Interviewer: The target is a PilZ domain-containing protein from Nitrospirota, possibly one domain of it: MELRKNLRFAVQLPLSFKGDKITGEGVVFNISLEGCGVVFNLSLEGSAVGSDTRIRPGTYFELCIQPYRQDLPIEVELAVVRWSEGREFGLEFIRIKAEDQDRLRRFVKTLEAGHGS

The starting nanobody, numbered sequentially rather than by an antibody scheme, is: QVQLQESGGGLVQAGGSLRLSCAASGNIFGIILMGWYRQAPGKEREFVASILLWIFPDYADSVKGRFTISRDNAKNTVYLQMNSLKPEDTAVYYCAVLQIPAGSGGRPKPYWGQGTQVTVSS

Designer: Every structure and change in binding here is predicted, not measured.

Interviewer: Does L33I, in CDR1, give a tighter or looser predicted binder than the starting design?

Designer: Tighter, so it is kept. Ile33 meets the same target residues as leucine, Leu42, Ser43 and Leu44, while the binder's Ser50 loses its contact with Leu44. The branched shape may suit this largely hydrophobic loop, but the contacts don't explain the gain.

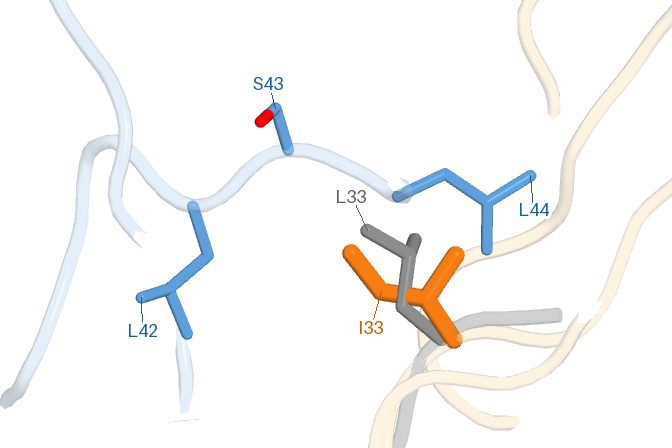
L33I beside target Leu42, Ser43 and Leu44, with the old side chain gray, the new one orange and target residues blue. Here and below, any dashes link polar atoms that lie close in one sampled model; the description keeps to bonds found in a majority of the models.

Interviewer: Does A96S, in CDR3, make the binder less effective?

Designer: Yes, far less in the prediction. Ala96 rests against target Leu44, and with serine no reliable complex emerges. A hydroxyl may be costly to bury against leucine. Alanine stays.

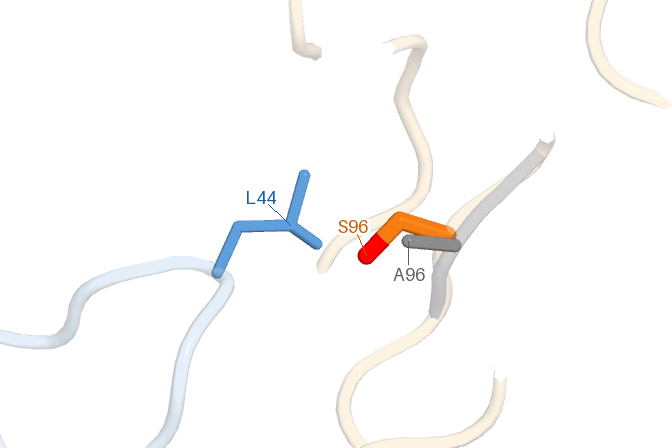
A96S near target Leu44, overlaid on the earlier design's pose.

Interviewer: Suppose I claim that L52Q in CDR2 with P108Y in CDR3 beats the best design so far. Do you agree?

Designer: No, it is predicted to bind far worse, with no dependable pose. Leu52 lies against target Gly26 and Val27, whereas Pro108 has no consistent partner. Polar glutamine may suit that strand poorly, but either substitution could be responsible.

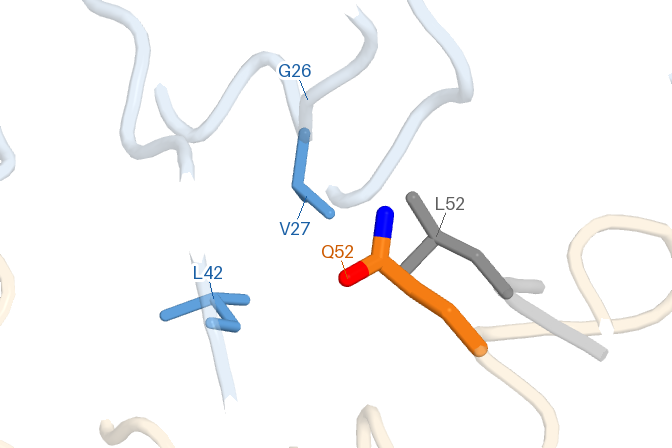
L52Q with target Gly26, Val27 and Leu42.

Interviewer: Does L53V in CDR2, with I100K in CDR3, weaken binding?

Designer: Yes, in the model. Val53 retains target Pro14 and Val27 but loses Leu13. Ile100 only grazes target Gln12 and Leu42, while Lys100 reaches Phe29 and Val39 and forms a salt bridge with Glu88. The binder's Ser104 and Gly105 also gain hydrogen bonds to Glu88. Added polar contacts evidently don't guarantee improvement, and the pair is dropped.

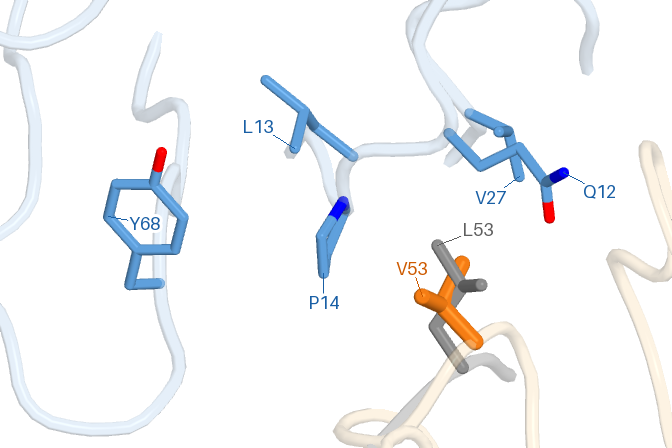
L53V with target Gln12, Leu13, Pro14, Val27 and Tyr68.

Interviewer: How would you characterise the effect of L53F?

Designer: Favourable: predicted binding improves, and it joins L33I. Phe53 keeps leucine's contacts with target Leu13, Pro14 and Val27 and adds Gln12, to which the backbone of binder Ile100 now hydrogen-bonds. The ring probably covers this hydrophobic patch more fully, although binder Ile32 and Leu52 lose close contact with Val27, and binder Phe56 with Pro14.

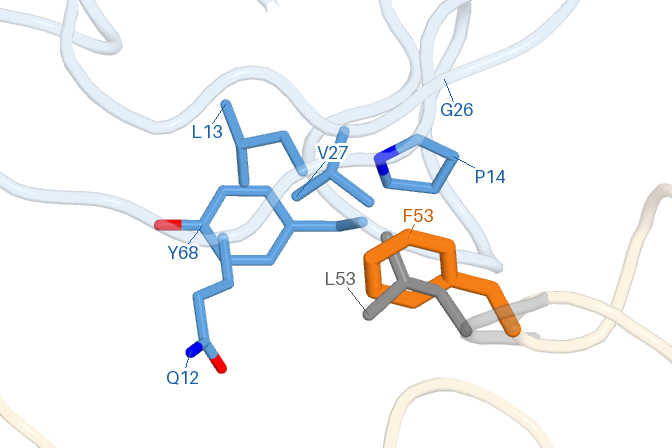
L53F with target Gln12, Leu13, Pro14, Gly26, Val27 and Tyr68.

Interviewer: True or false: with L98W in CDR3, the binder falls short of the best design so far.

Designer: True, by a wide predicted margin. Leu98 brushes target Ser43 and Leu44, and tryptophan leaves the binder without a convincing placement. Light contact need not mean there is room for a large ring.

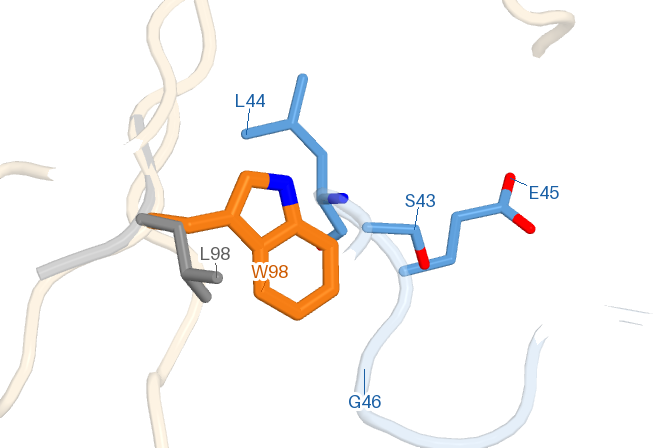
L98W near target Ser43, Leu44, Glu45 and Gly46, overlaid on the earlier design's pose.

Interviewer: Is binding tighter or looser with G30D in CDR1 plus L52I?

Designer: Much looser, as computed. Asp30 sits closer against target Gln12 than glycine does, but Ile52 gives up leucine's contact with target Gly26 and only skims Val27. Either isoleucine's shape or the loss of a flexible glycine could be the cost.

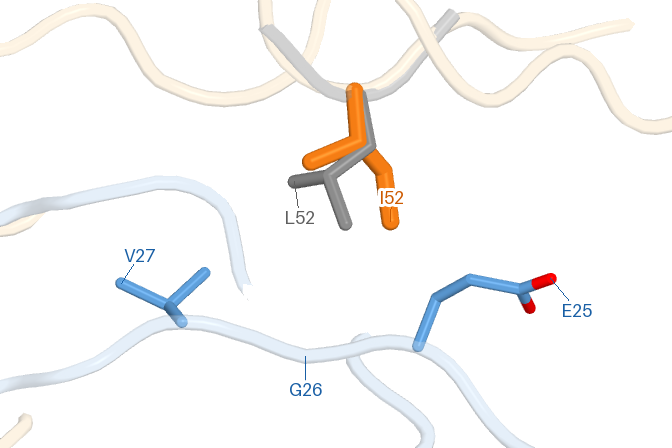
L52I with target Glu25, Gly26 and Val27.

Interviewer: Do I32T in CDR1 and S50V in CDR2 make the binder less effective?

Designer: Yes, predicted binding falls sharply. Ile32 lightly touches target Gln12, Val27 and Leu42, and Thr32 settles against the first two. Position 50 is marginally in reach of target Leu44 with either side chain. These contacts don't account for the loss.

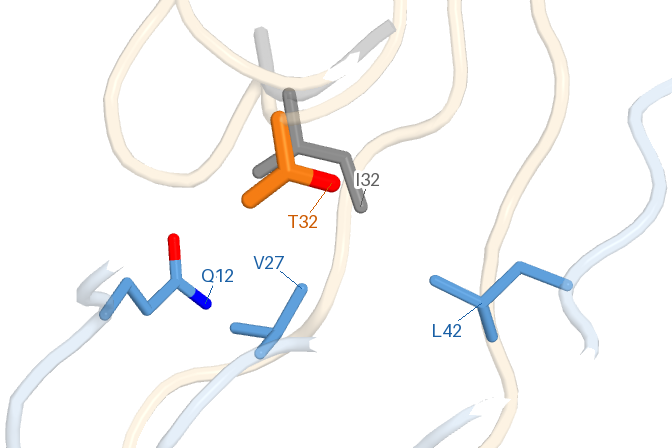
I32T with target Gln12, Val27 and Leu42.

Interviewer: My claim is that L52D alone makes a better binder. Agree or disagree?

Designer: Disagree; it is expected to bind far worse. Leucine's contact with target Gly26 gives way to an uncertain pose. Aspartate puts a negative charge near target Glu25, and since the glutamine and isoleucine designs also fare badly, this position may need both leucine's hydrophobicity and its shape.

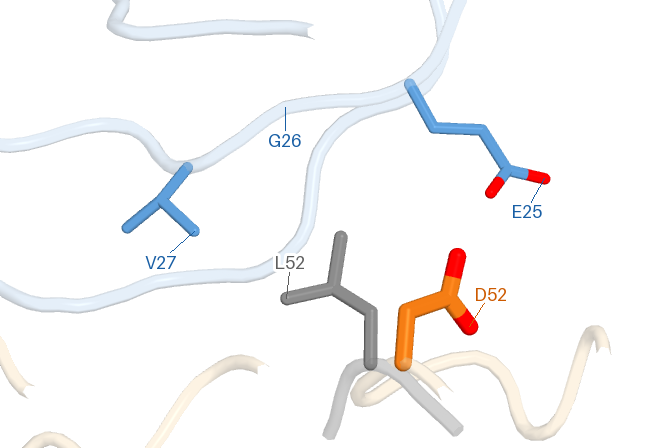
L52D with target Glu25, Gly26 and Val27.

Interviewer: Does G35P, in CDR1, weaken binding?

Designer: Yes, greatly, according to the prediction. Gly35 just reaches target Leu44, and the proline design has no trustworthy pose. Proline adds bulk and removes a backbone hydrogen-bond donor, which could disturb the binder's own strand.

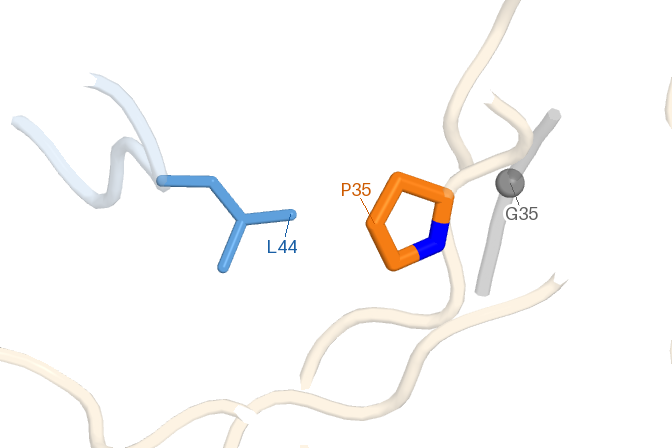
G35P with target Leu44.

Interviewer: What is the effect of I32V together with G105K in CDR3?

Designer: Favourable in the model, and both carry forward. Val32 trades isoleucine's glancing contacts for a firmer one with target Val27. Gly105 has no regular partner, but Lys105 lies against target Phe29 and Glu88, forming a salt bridge with the latter. Lysine's hydrocarbon stem and charged tip suit those neighbours, though the credit belongs to the pair of substitutions.

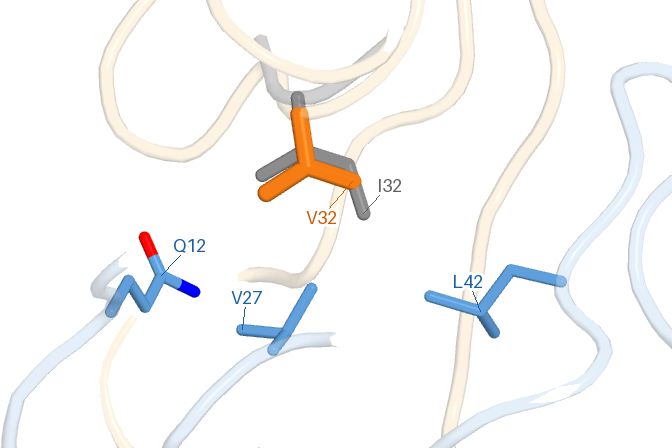
I32V with target Gln12, Val27 and Leu42.

Interviewer: True or false: F53Y with K105F no longer matches the best design so far.

Designer: True, it is predicted to bind far less well. Tyr53 keeps target Leu13, Pro14 and Val27 but loses Gln12. Phe105 loses target Phe29 and cannot form the salt bridge, scarcely reaching Glu88. Either the added hydroxyl or the missing charge could matter.

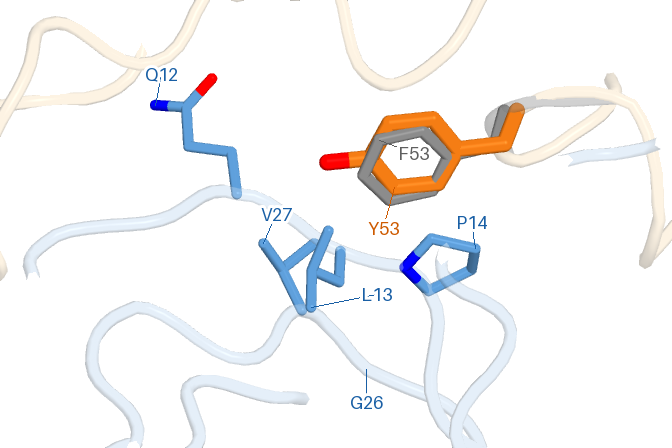
F53Y with target Gln12, Leu13, Pro14, Gly26 and Val27.

Interviewer: Does F29V, in the binder's CDR1, tighten or loosen binding?

Designer: Neither; predicted affinity is about the same, so phenylalanine stays. It only grazes target Gln12, and valine has no lasting contact, which suggests a peripheral position. Meanwhile, binder Ile100 gains target Leu42, and binder Lys105 loses the target's Phe29.

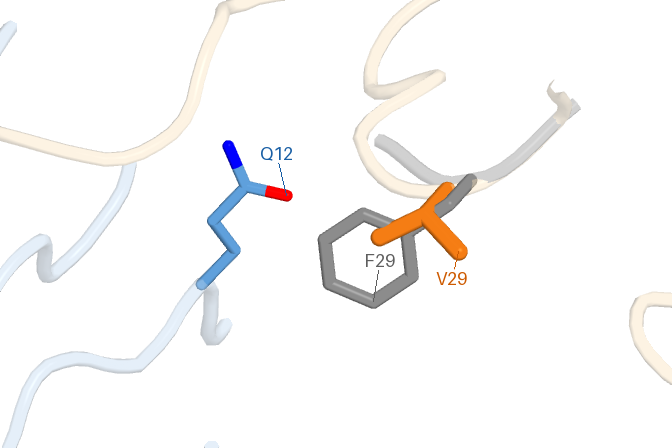
The binder's F29V with target Gln12.

Interviewer: Is the binder less effective with S50W and I100S?

Designer: Yes, much less in the prediction, and its placement becomes unreliable. Ser50 sits against target Leu44, where tryptophan may be too large. Ile100 hydrogen-bonds to target Gln12 through its backbone, which serine shares, but its side chain could help position the loop. The two effects can't be separated.

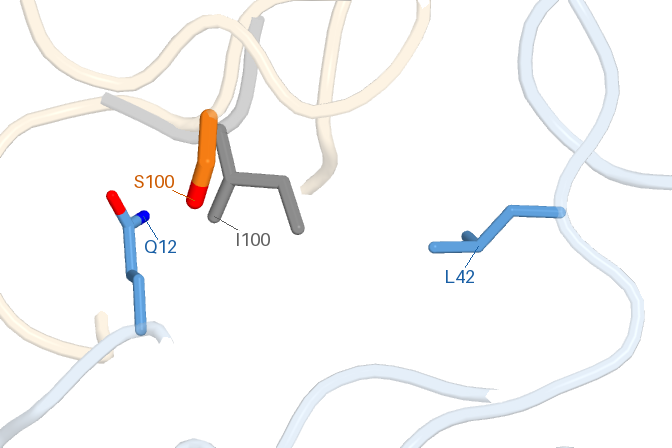
I100S near target Gln12 and Leu42, overlaid on the earlier design's pose.

Interviewer: I claim L98I improves on the best design so far. Do you agree?

Designer: No, computed binding is far worse. Leu98 contacts target Leu42, while Ile98 meets Ser43 and Leu44 instead. Binder Leu52 also loses target Glu25 and Gly26, and binder Phe56 loses target Ser16. Moving one branch point seems to shift the fit as far away as CDR2.

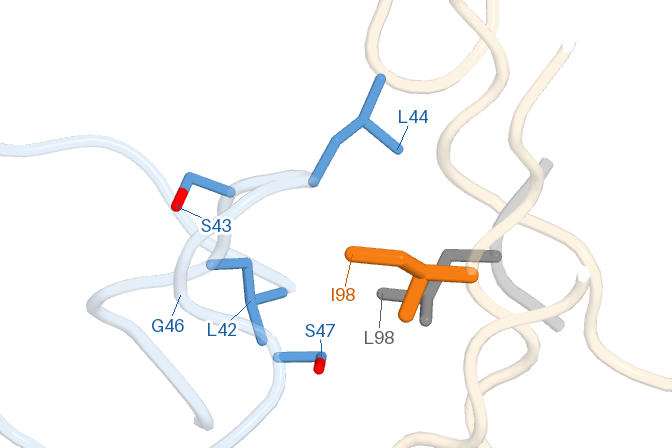
L98I with target Leu42, Ser43, Leu44, Gly46 and Ser47.

Interviewer: Do L98H and G106R, both in CDR3, weaken binding?

Designer: Yes, severely, as modelled. Leu98 rests on target Leu42 and Gly106 skirts target Glu88, but the new design has no credible pose. Arginine's charge looks suitable near glutamate, yet its effect is entangled with that of replacing Leu98, where tryptophan and isoleucine each fare badly alone.

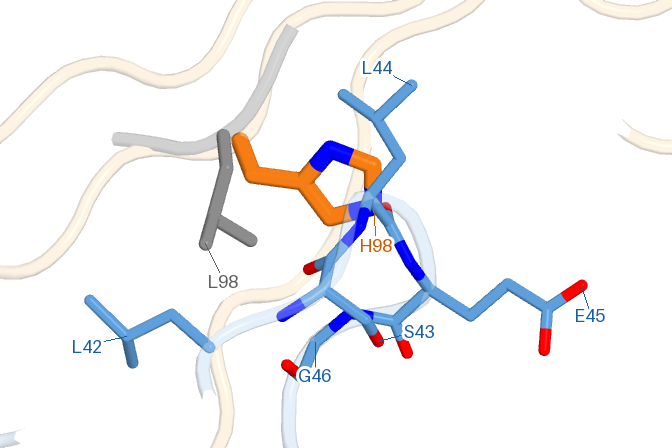
L98H near target Leu42, Ser43, Leu44, Glu45 and Gly46, overlaid on the earlier design's pose.

Interviewer: How would you describe the effect of A96E?

Designer: Strongly unfavourable for predicted binding. Ala96 contacts target Leu44, whereas Glu96 forms a salt bridge with target Arg87 in a different pose. Taken with the serine result, this suggests the original fit needs something small and nonpolar here.

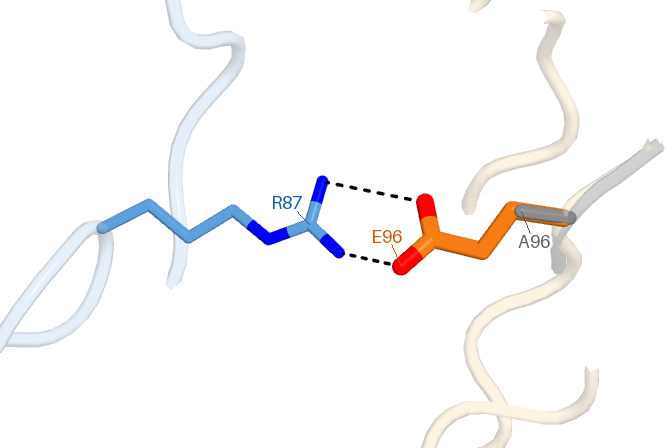
A96E with target Arg87, the old binder overlaid on the new pose.

Interviewer: True or false: with P108L, the binder falls behind the best design so far.

Designer: False; it is predicted to bind about as well, so proline stays. Pro108 brushes target Leu42 and Ser47, and Leu108 presses against Leu42. Binder Lys105, however, loses target Phe29 and its salt bridge with Glu88. The gain and losses may cancel, or that bridge may not be essential.

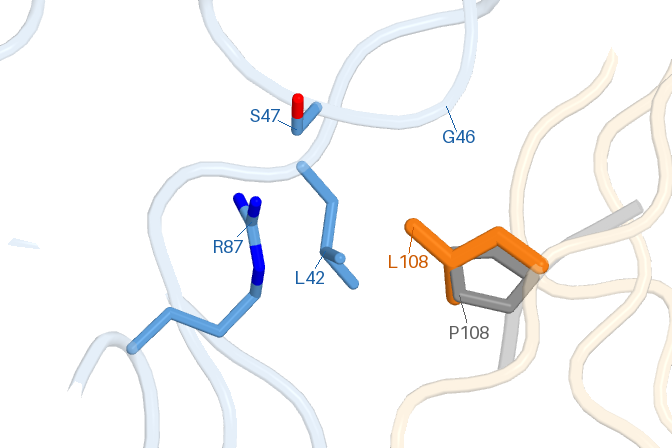
P108L with target Leu42, Gly46, Ser47 and Arg87.

Interviewer: Is binding tighter or looser with M34I in CDR1 plus K105N?

Designer: Far looser in the prediction, with no well-defined complex. Met34 hardly reaches target Leu44, so isoleucine might act through the binder's own core. Asparagine is too short and neutral to reproduce Lys105's contacts with target Phe29 and Glu88. Neither substitution is isolated.

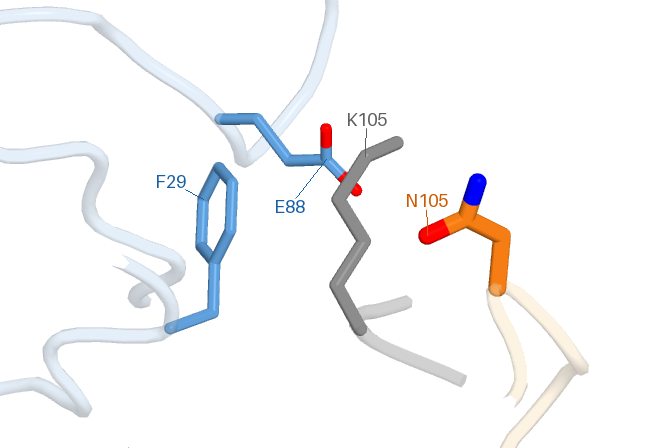
K105N near target Phe29 and Glu88, overlaid on the earlier design's pose.

Interviewer: Which design is best overall?

Designer: The one carrying I32V, L33I, L53F and G105K. It is predicted to bind far better than the start, with moderate confidence in its interface.

Its sequence is: QVQLQESGGGLVQAGGSLRLSCAASGNIFGIVIMGWYRQAPGKEREFVASILFWIFPDYADSVKGRFTISRDNAKNTVYLQMNSLKPEDTAVYYCAVLQIPAGSKGRPKPYWGQGTQVTVSS

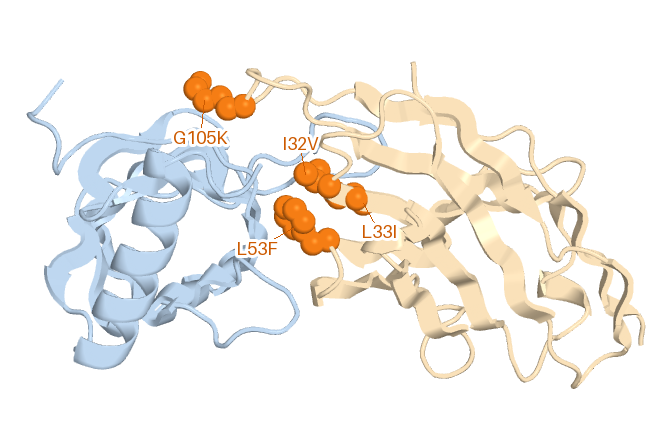
The final complex, with the target pale blue, the binder pale orange and side chains that differ from the start as orange spheres.

Interviewer: What does this target want from a binder?

Designer: The predictions favor closely fitted, mostly hydrophobic side chains on two patches. The target's Leu42 to Glu45 loop takes the binder's Ile33, framework Tyr37, small Ser50 and Ala96, and Leu98. The target's strands around Pro14 and Val27 take the binder's Val32, Leu52 and aromatic Phe53. Binder Trp54, Ile55 and Phe56, never varied, extend that coverage toward target Tyr68, Gln66 and Glu25.

At the edges, the favored design has a backbone hydrogen bond from its Ile100 to target Gln12, and a long, positive Lys105 beside target Phe29 and Glu88, though lysine's separate contribution is unresolved.

On the binder, the predictions argue against polar residues at 96, negative charge at 52, proline at 35, and extra bulk or altered branching at 98. Valine at 29 and leucine at 108 are tolerated. Fit across both patches appears to matter more than any one added salt bridge.